Recognition of a helical surface on a LuxR-type domain

A protein surface that mixes exposed nonpolar side chains with charged ones poses two problems: a partner must fit closely enough to displace water, and it must accommodate the charges nearby. The site studied here, on an HTH LuxR-type domain-containing protein from Hyphomicrobiales, combined tryptophans, aliphatic residues and lysines. The binder was a helical miniprotein of 91 residues. All structures and outcomes came from computation, and none from an assay.

Target sequence: MADVQEVVLSERERQCLRWVEKGKSSWAIAVILGVSENTVNFHVKNAMRKLETTSRTQCVVKARRLGLLD

Starting binder: EEEVSEEGYSPEERKILRAGLRTIRAGEVVLEAAREKGVGADEAREVKEALRELRKVYAGASPERIRTLLRAVRKLSALLAKLRAKLLEAQ

Predicted structure:
């Protein structure tokens, strides 16, 4: 896959997005990772900003397409 | 999934009841995640058994059952920590 723009997601951002891809709510992801729900929302929001997307679904699709969740 | 009336319980007992319900929900979430990742089958079995025991306490809660609830919550919480560790190793 060709990536014309370098986007760097943190490990926590990637972990959160992988569970979003599985359909988990922020609360469920928080339980799985052992962090607060606010922390999960922060990471997802940050990932959305980095990927210039406006929904969690768009964010996951774009991250996967760019090979950022592998 | 479990709901129980809080009438007839002290504020301290109500906190314990709510903590148990939160622990049940957390257990369900961690079990599903472990199933999806295909990890921790033995730990998941233990969690399922502890969840079943904890849910039974809510079926007829009484003052004596609050002590039983505390023990069940502690057991389930310890098993959840082990299963969560398996999940984190798999990521």
């Amino acid at each position: 896959m060709a990536d014309v723009q370098e986007v760097v997601l943190s490990e926590r951002e990637r972990q959160c997005l992988r569970w979003v891809e599985k359909g988990k709510s922020s609360w469920a992801i928080a339980v799985i990772l052992g962090v607060s729900e606010n922390t999960v929302n922060f990471h997802v929001k940050n990932a959305m900003r980095k990927l210039e997307t406006t929904s969690r679904t768009q964010c996951v699709v774009k991250a996967r397409r760019l090979g950022l969740l592998d | 999934e479990e709901e129980v009336s809080e009438e007839g319980y002290s504020p301290e007992e109500r906190k314990i009841l709510r903590a148990g319900l939160r622990t049940i929900r957390a257990g369900e979430v961690v079990l599903e995640a472990a199933r999806e990742k295909g990890v921790g089958a033995d730990e998941a079995r233990e969690v399922k058994e502890a969840l079943r025991e904890l849910r039974k306490v809510y079926a007829g809660a009484s003052p004596e059952r609050i002590r039983t609830l505390l023990r069940a919550v502690r057991k389930l919480s310890a098993l959840l920590a082990k299963l969560r560790a398996k999940l984190l190793e798999a990521q």

In the starting model, binder helix 1 lay across target W19, W27, A28, V31 and I32, with further contacts from helix 3 and the terminal Q91. Each mutant was compared with the baseline, the best design up to that point, and all substitutions were in the binder.

K37E, in helix 1, greatly increased predicted affinity. Both side chains rested against target W19, but glutamate also formed a salt bridge with target K22. Removing a positive charge near that lysine may have mattered more than the bridge itself. This mutant became the baseline.

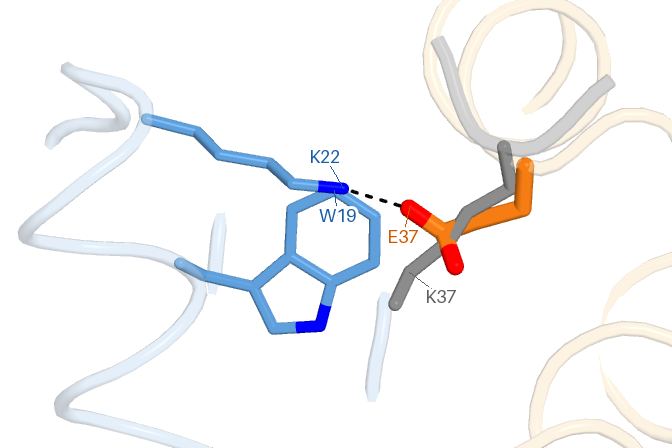
K37E beside target W19 and K22, with the old side chain gray, the new one orange and target residues blue. Each close-up shows one of several predicted models, with close polar atoms joined by dashes; only those that persist from model to model count as bonds in the text.

R84L, in helix 3, was computed to be highly unfavorable. Arginine had hydrogen-bonded to the backbone of target V31 and lain along I32, L33 and G34. Leucine's side chain cannot donate such a bond, which may explain why the mutant could not be placed reliably.

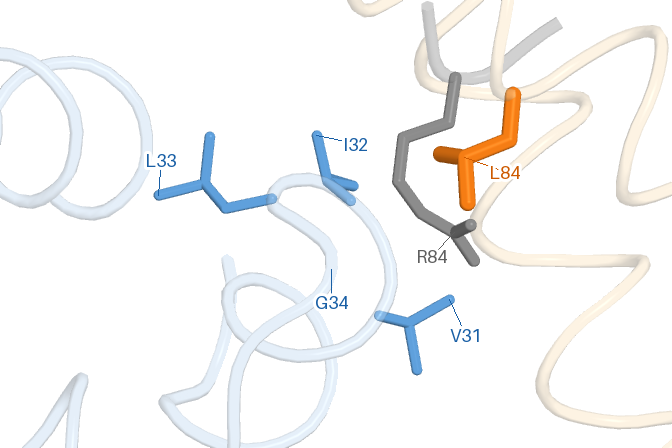
R84L with target V31, I32, L33 and G34.

V29M, in helix 1, was expected to reduce affinity. Valine touched target W27, A28, V31 and I32, whereas methionine missed I32. Binder R84 and Q91 gained hydrogen bonds, but R25 and L88 lost their packing, suggesting that the longer side chain shifted the binder.

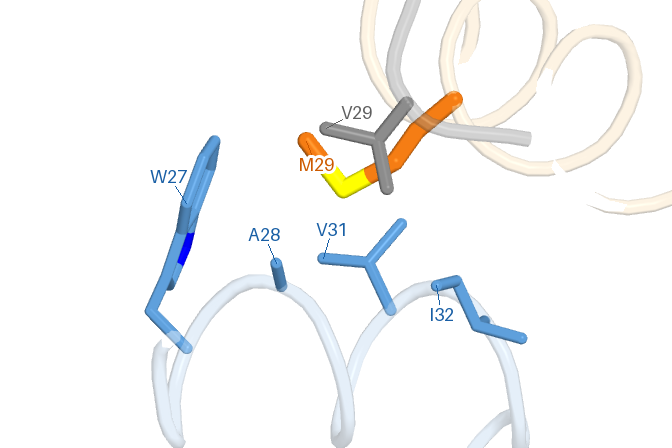
V29M with target W27, A28, V31 and I32.

Together, R25L and E37L left predicted affinity about the same, and neither was kept. These helix 1 leucines preserved the contacts with target W27 and W19, respectively. The bridge to target K22 disappeared, while binder Q91 gained a hydrogen bond to target W19.

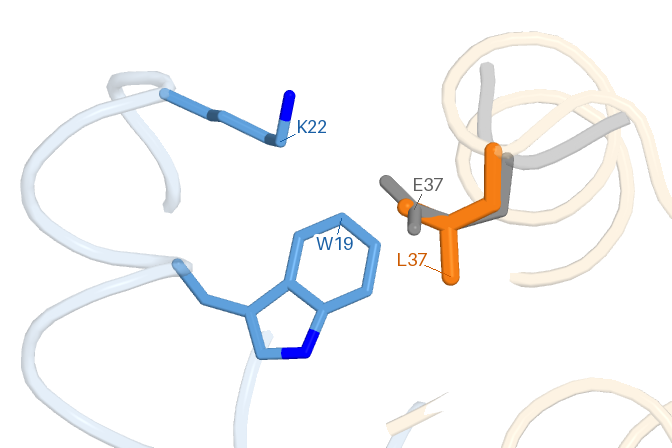
E37L with target W19 and K22.

Combining V29M with E37V was predicted to diminish binding sharply. Methionine again missed target I32, and binder L88 left target L33. Valine at 37 kept target W19 but could not pair with K22. The loss exceeded that of V29M alone, so E37V probably added a cost in this setting.

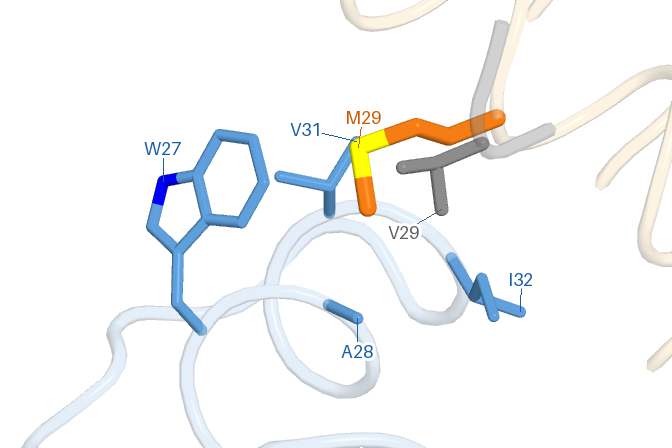
V29M from the double mutant, with target W27, A28, V31 and I32.

With E36K, in helix 1, predicted affinity fell steeply. A salt bridge to target K24 gave way to two neighboring positive charges, presumably turning attraction into repulsion.

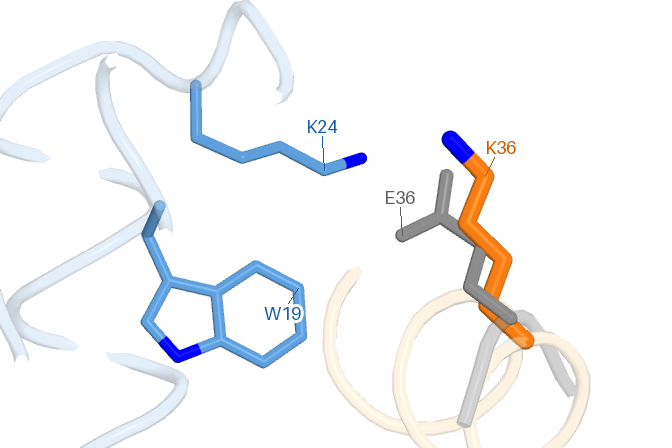
E36K with target W19 and K24.

E32P was expected to hurt badly. Glutamate had only grazed target K24, and proline made no lasting contact, although binder L87 now reached target W19. Proline lacks a backbone amide hydrogen, so disruption of helix 1 was a likelier cause than lost contact.

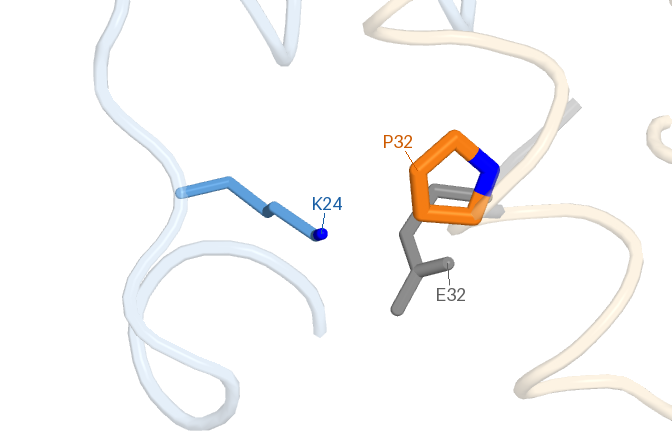
E32P with target K24.

The pair A26M and L87I was predicted to boost binding, and both entered the baseline. In helix 1, alanine had scarcely reached target W27 and V31, whereas methionine packed against V31. In helix 3, isoleucine exchanged a marginal contact with target I32 for packing on W19. Either could have helped by burying more nonpolar surface.

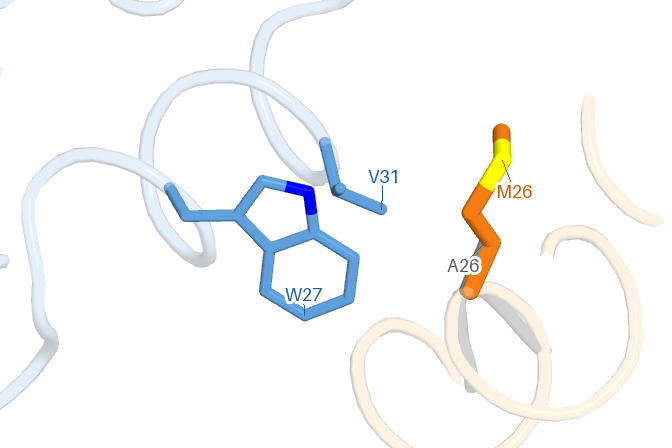
A26M with target W27 and V31.

Introducing R84W and Q91W together was computed to be strongly unfavorable. Arginine had bonded to the backbone of target V31 and I32, and glutamine to target Q15. No dependable arrangement emerged for the mutant. This echoed R84L, although the two tryptophans' effects could not be separated.

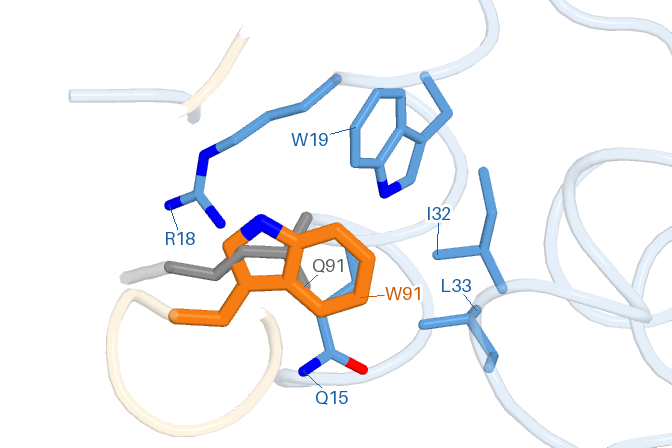
Q91W with target Q15, R18, W19, I32 and L33.

E32K decreased predicted affinity. Where glutamate had brushed target K24, lysine brought a like charge close, suggesting that even a peripheral position could feel the target's charge.

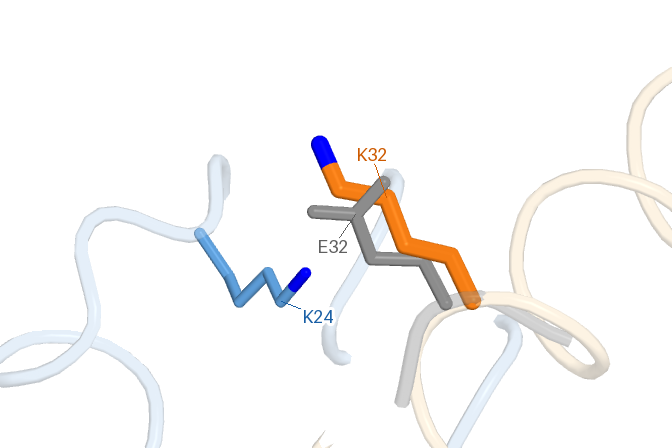
E32K with target K24.

Q91I, at the binder's C-terminus, was expected to reduce affinity. Isoleucine lay against target Q15 and W19 but gave up glutamine's hydrogen bond to Q15. Nonpolar contact apparently did not repay that loss.

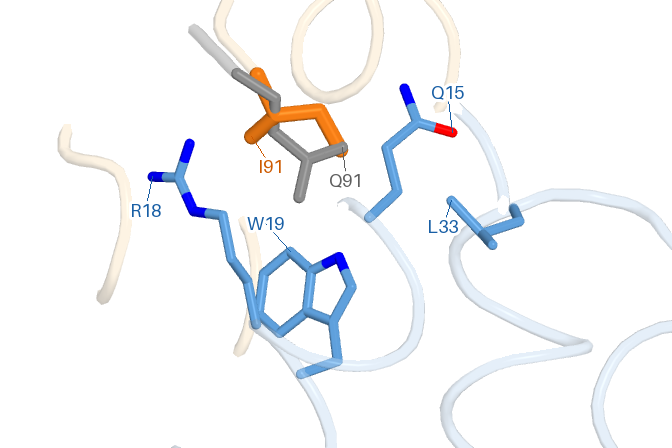
Q91I with target Q15, R18, W19 and L33.

A33V, in helix 1, was computed to be unfavorable. Valine retained alanine's contacts with target W19 and I32 and added K24, but binder V29 lost touch with target I32. The extra bulk probably held the surfaces apart.

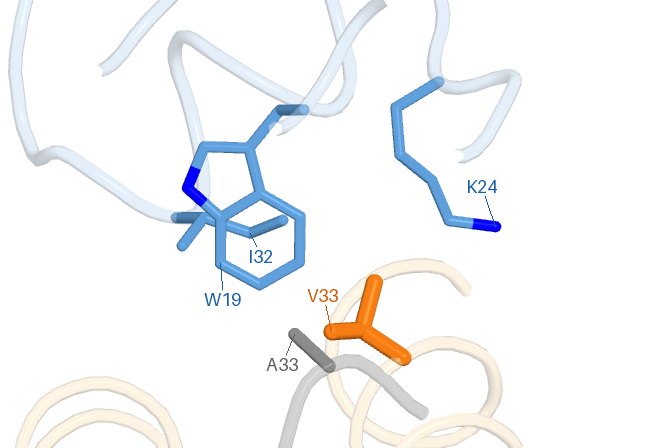
A33V with target W19, K24 and I32.

For I87K, the predicted decrease in affinity was large. Isoleucine had leaned on target W19, and with lysine the binder's placement became uncertain. The cost of stripping water from a charge beside nonpolar residues was a plausible cause.

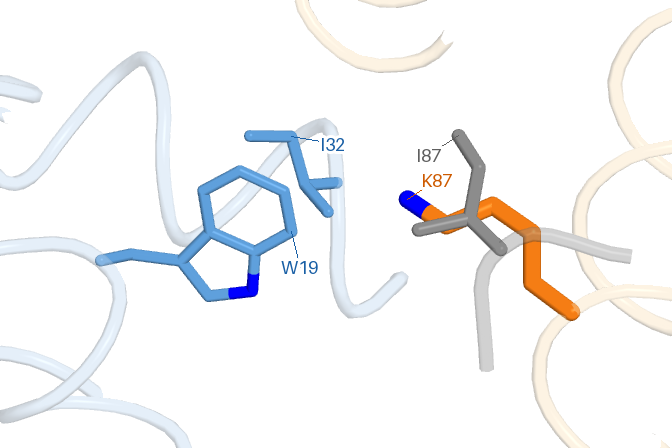
I87K laid onto the earlier design's pose, with target W19 and I32.

V30L, in helix 1, was expected to enhance affinity and was carried forward. Valine had hardly reached target V31, while leucine packed against both V31 and I32, probably filling spare room. Binder Q91 also gained a hydrogen bond to target W19.

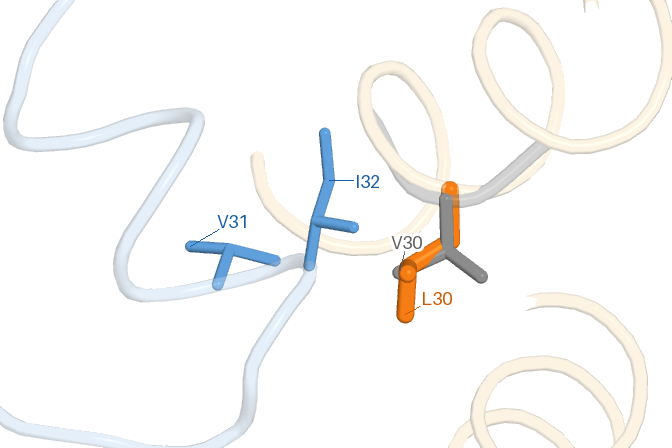
V30L with target V31 and I32.

A33H was predicted to diminish binding severely. Like valine, histidine added target K24 to alanine's contacts and separated binder V29 from target I32. Binder L88 also lost target L33, and Q91 its hydrogen bond. The wider disruption from a larger residue was consistent with a tight space.

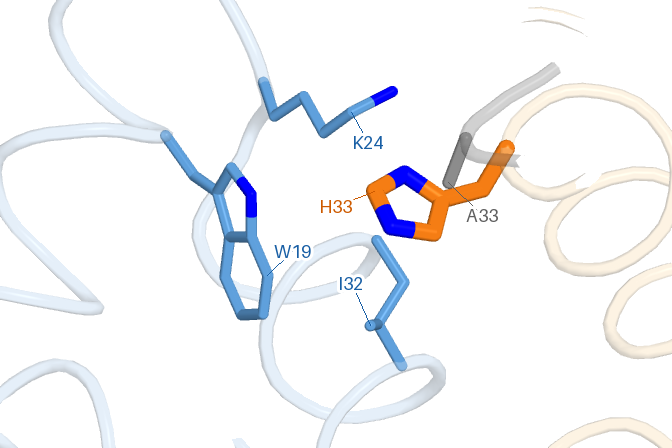
A33H with target W19, K24 and I32.

E37T made no appreciable difference to predicted affinity, and the baseline kept glutamate. Threonine still touched target W19 but made no bridge to K22. This suggested that K37E had helped mainly by removing lysine.

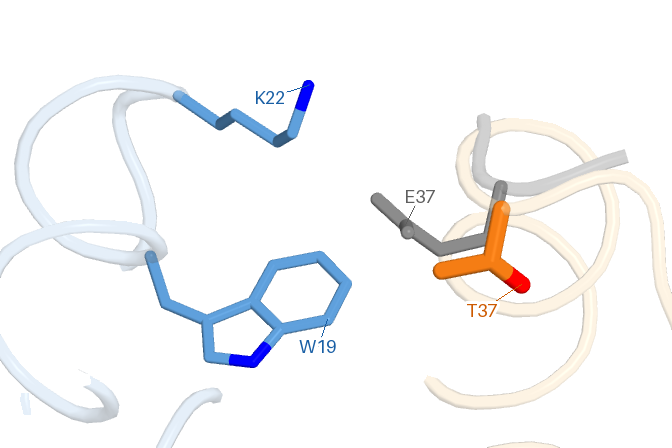
E37T with target W19 and K22.

M26Y with E32W was expected to hurt substantially. Tyrosine kept methionine's contacts with target W27 and V31, while tryptophan spread from a peripheral position over target W19, K22 and K24. Binder E36 switched its salt bridge from target K24 to K22. Crowding may have been responsible, but neither substitution was tested alone.

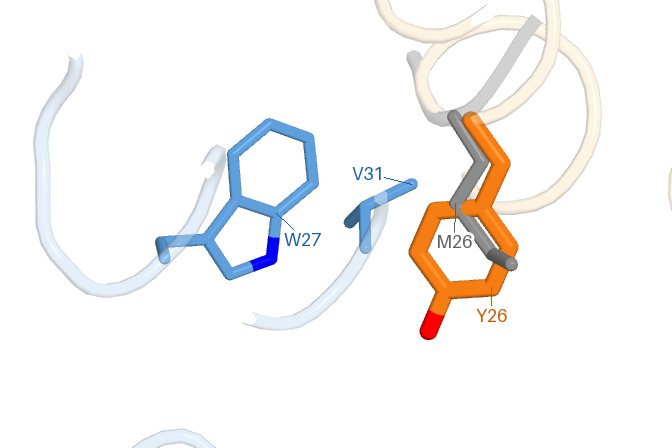
M26Y with target W27 and V31.

Q91I, repeated on the baseline containing L30, again lowered predicted affinity. Isoleucine maintained packing with target W19 but lost the hydrogen bond that glutamine now made to it. In both settings, a polar side chain seemed to suit the terminus better.

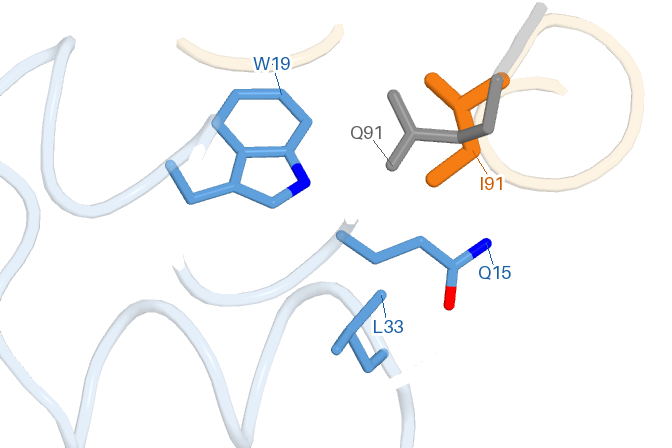
Q91I with target Q15, W19 and L33.

The best design overall carried A26M, V30L, K37E and L87I. Its interface was modelled with confidence, and its predicted affinity was far above that of the start.

Final binder: EEEVSEEGYSPEERKILRAGLRTIRMGEVLLEAAREEGVGADEAREVKEALRELRKVYAGASPERIRTLLRAVRKLSALLAKLRAKILEAQ

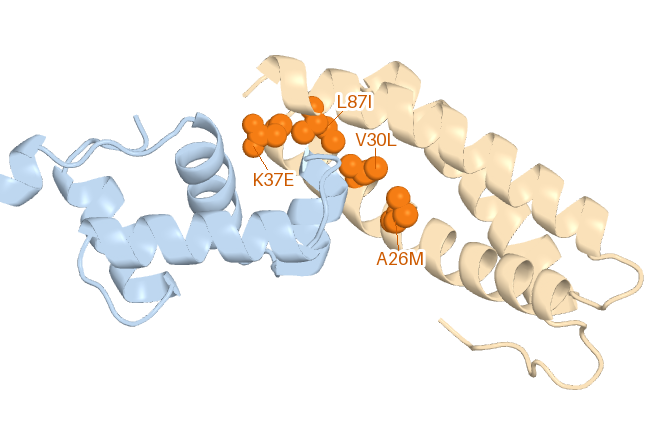
The final complex, with the target pale blue, the binder pale orange and side chains that differ from the start as orange spheres.

The predictions favored a closely fitted nonpolar face on binder helix 1: valine at 29, leucine at 30 and a small alanine at 33, together covering target W19, W27, A28, V31 and I32. Methionine at binder 26 and isoleucine at 87 were favored as a pair. Around this core, the preferred polar residues were binder E36 against target K24, binder R84 against the backbone of target V31, and a hydrogen-bonding glutamine at 91. Position 37 accepted glutamate or threonine about equally. The predictions disfavored lysine at binder positions 32, 36, 37 and 87, added bulk at 29 or 33, proline at 32 within the helix, and nonpolar replacements for R84 or Q91.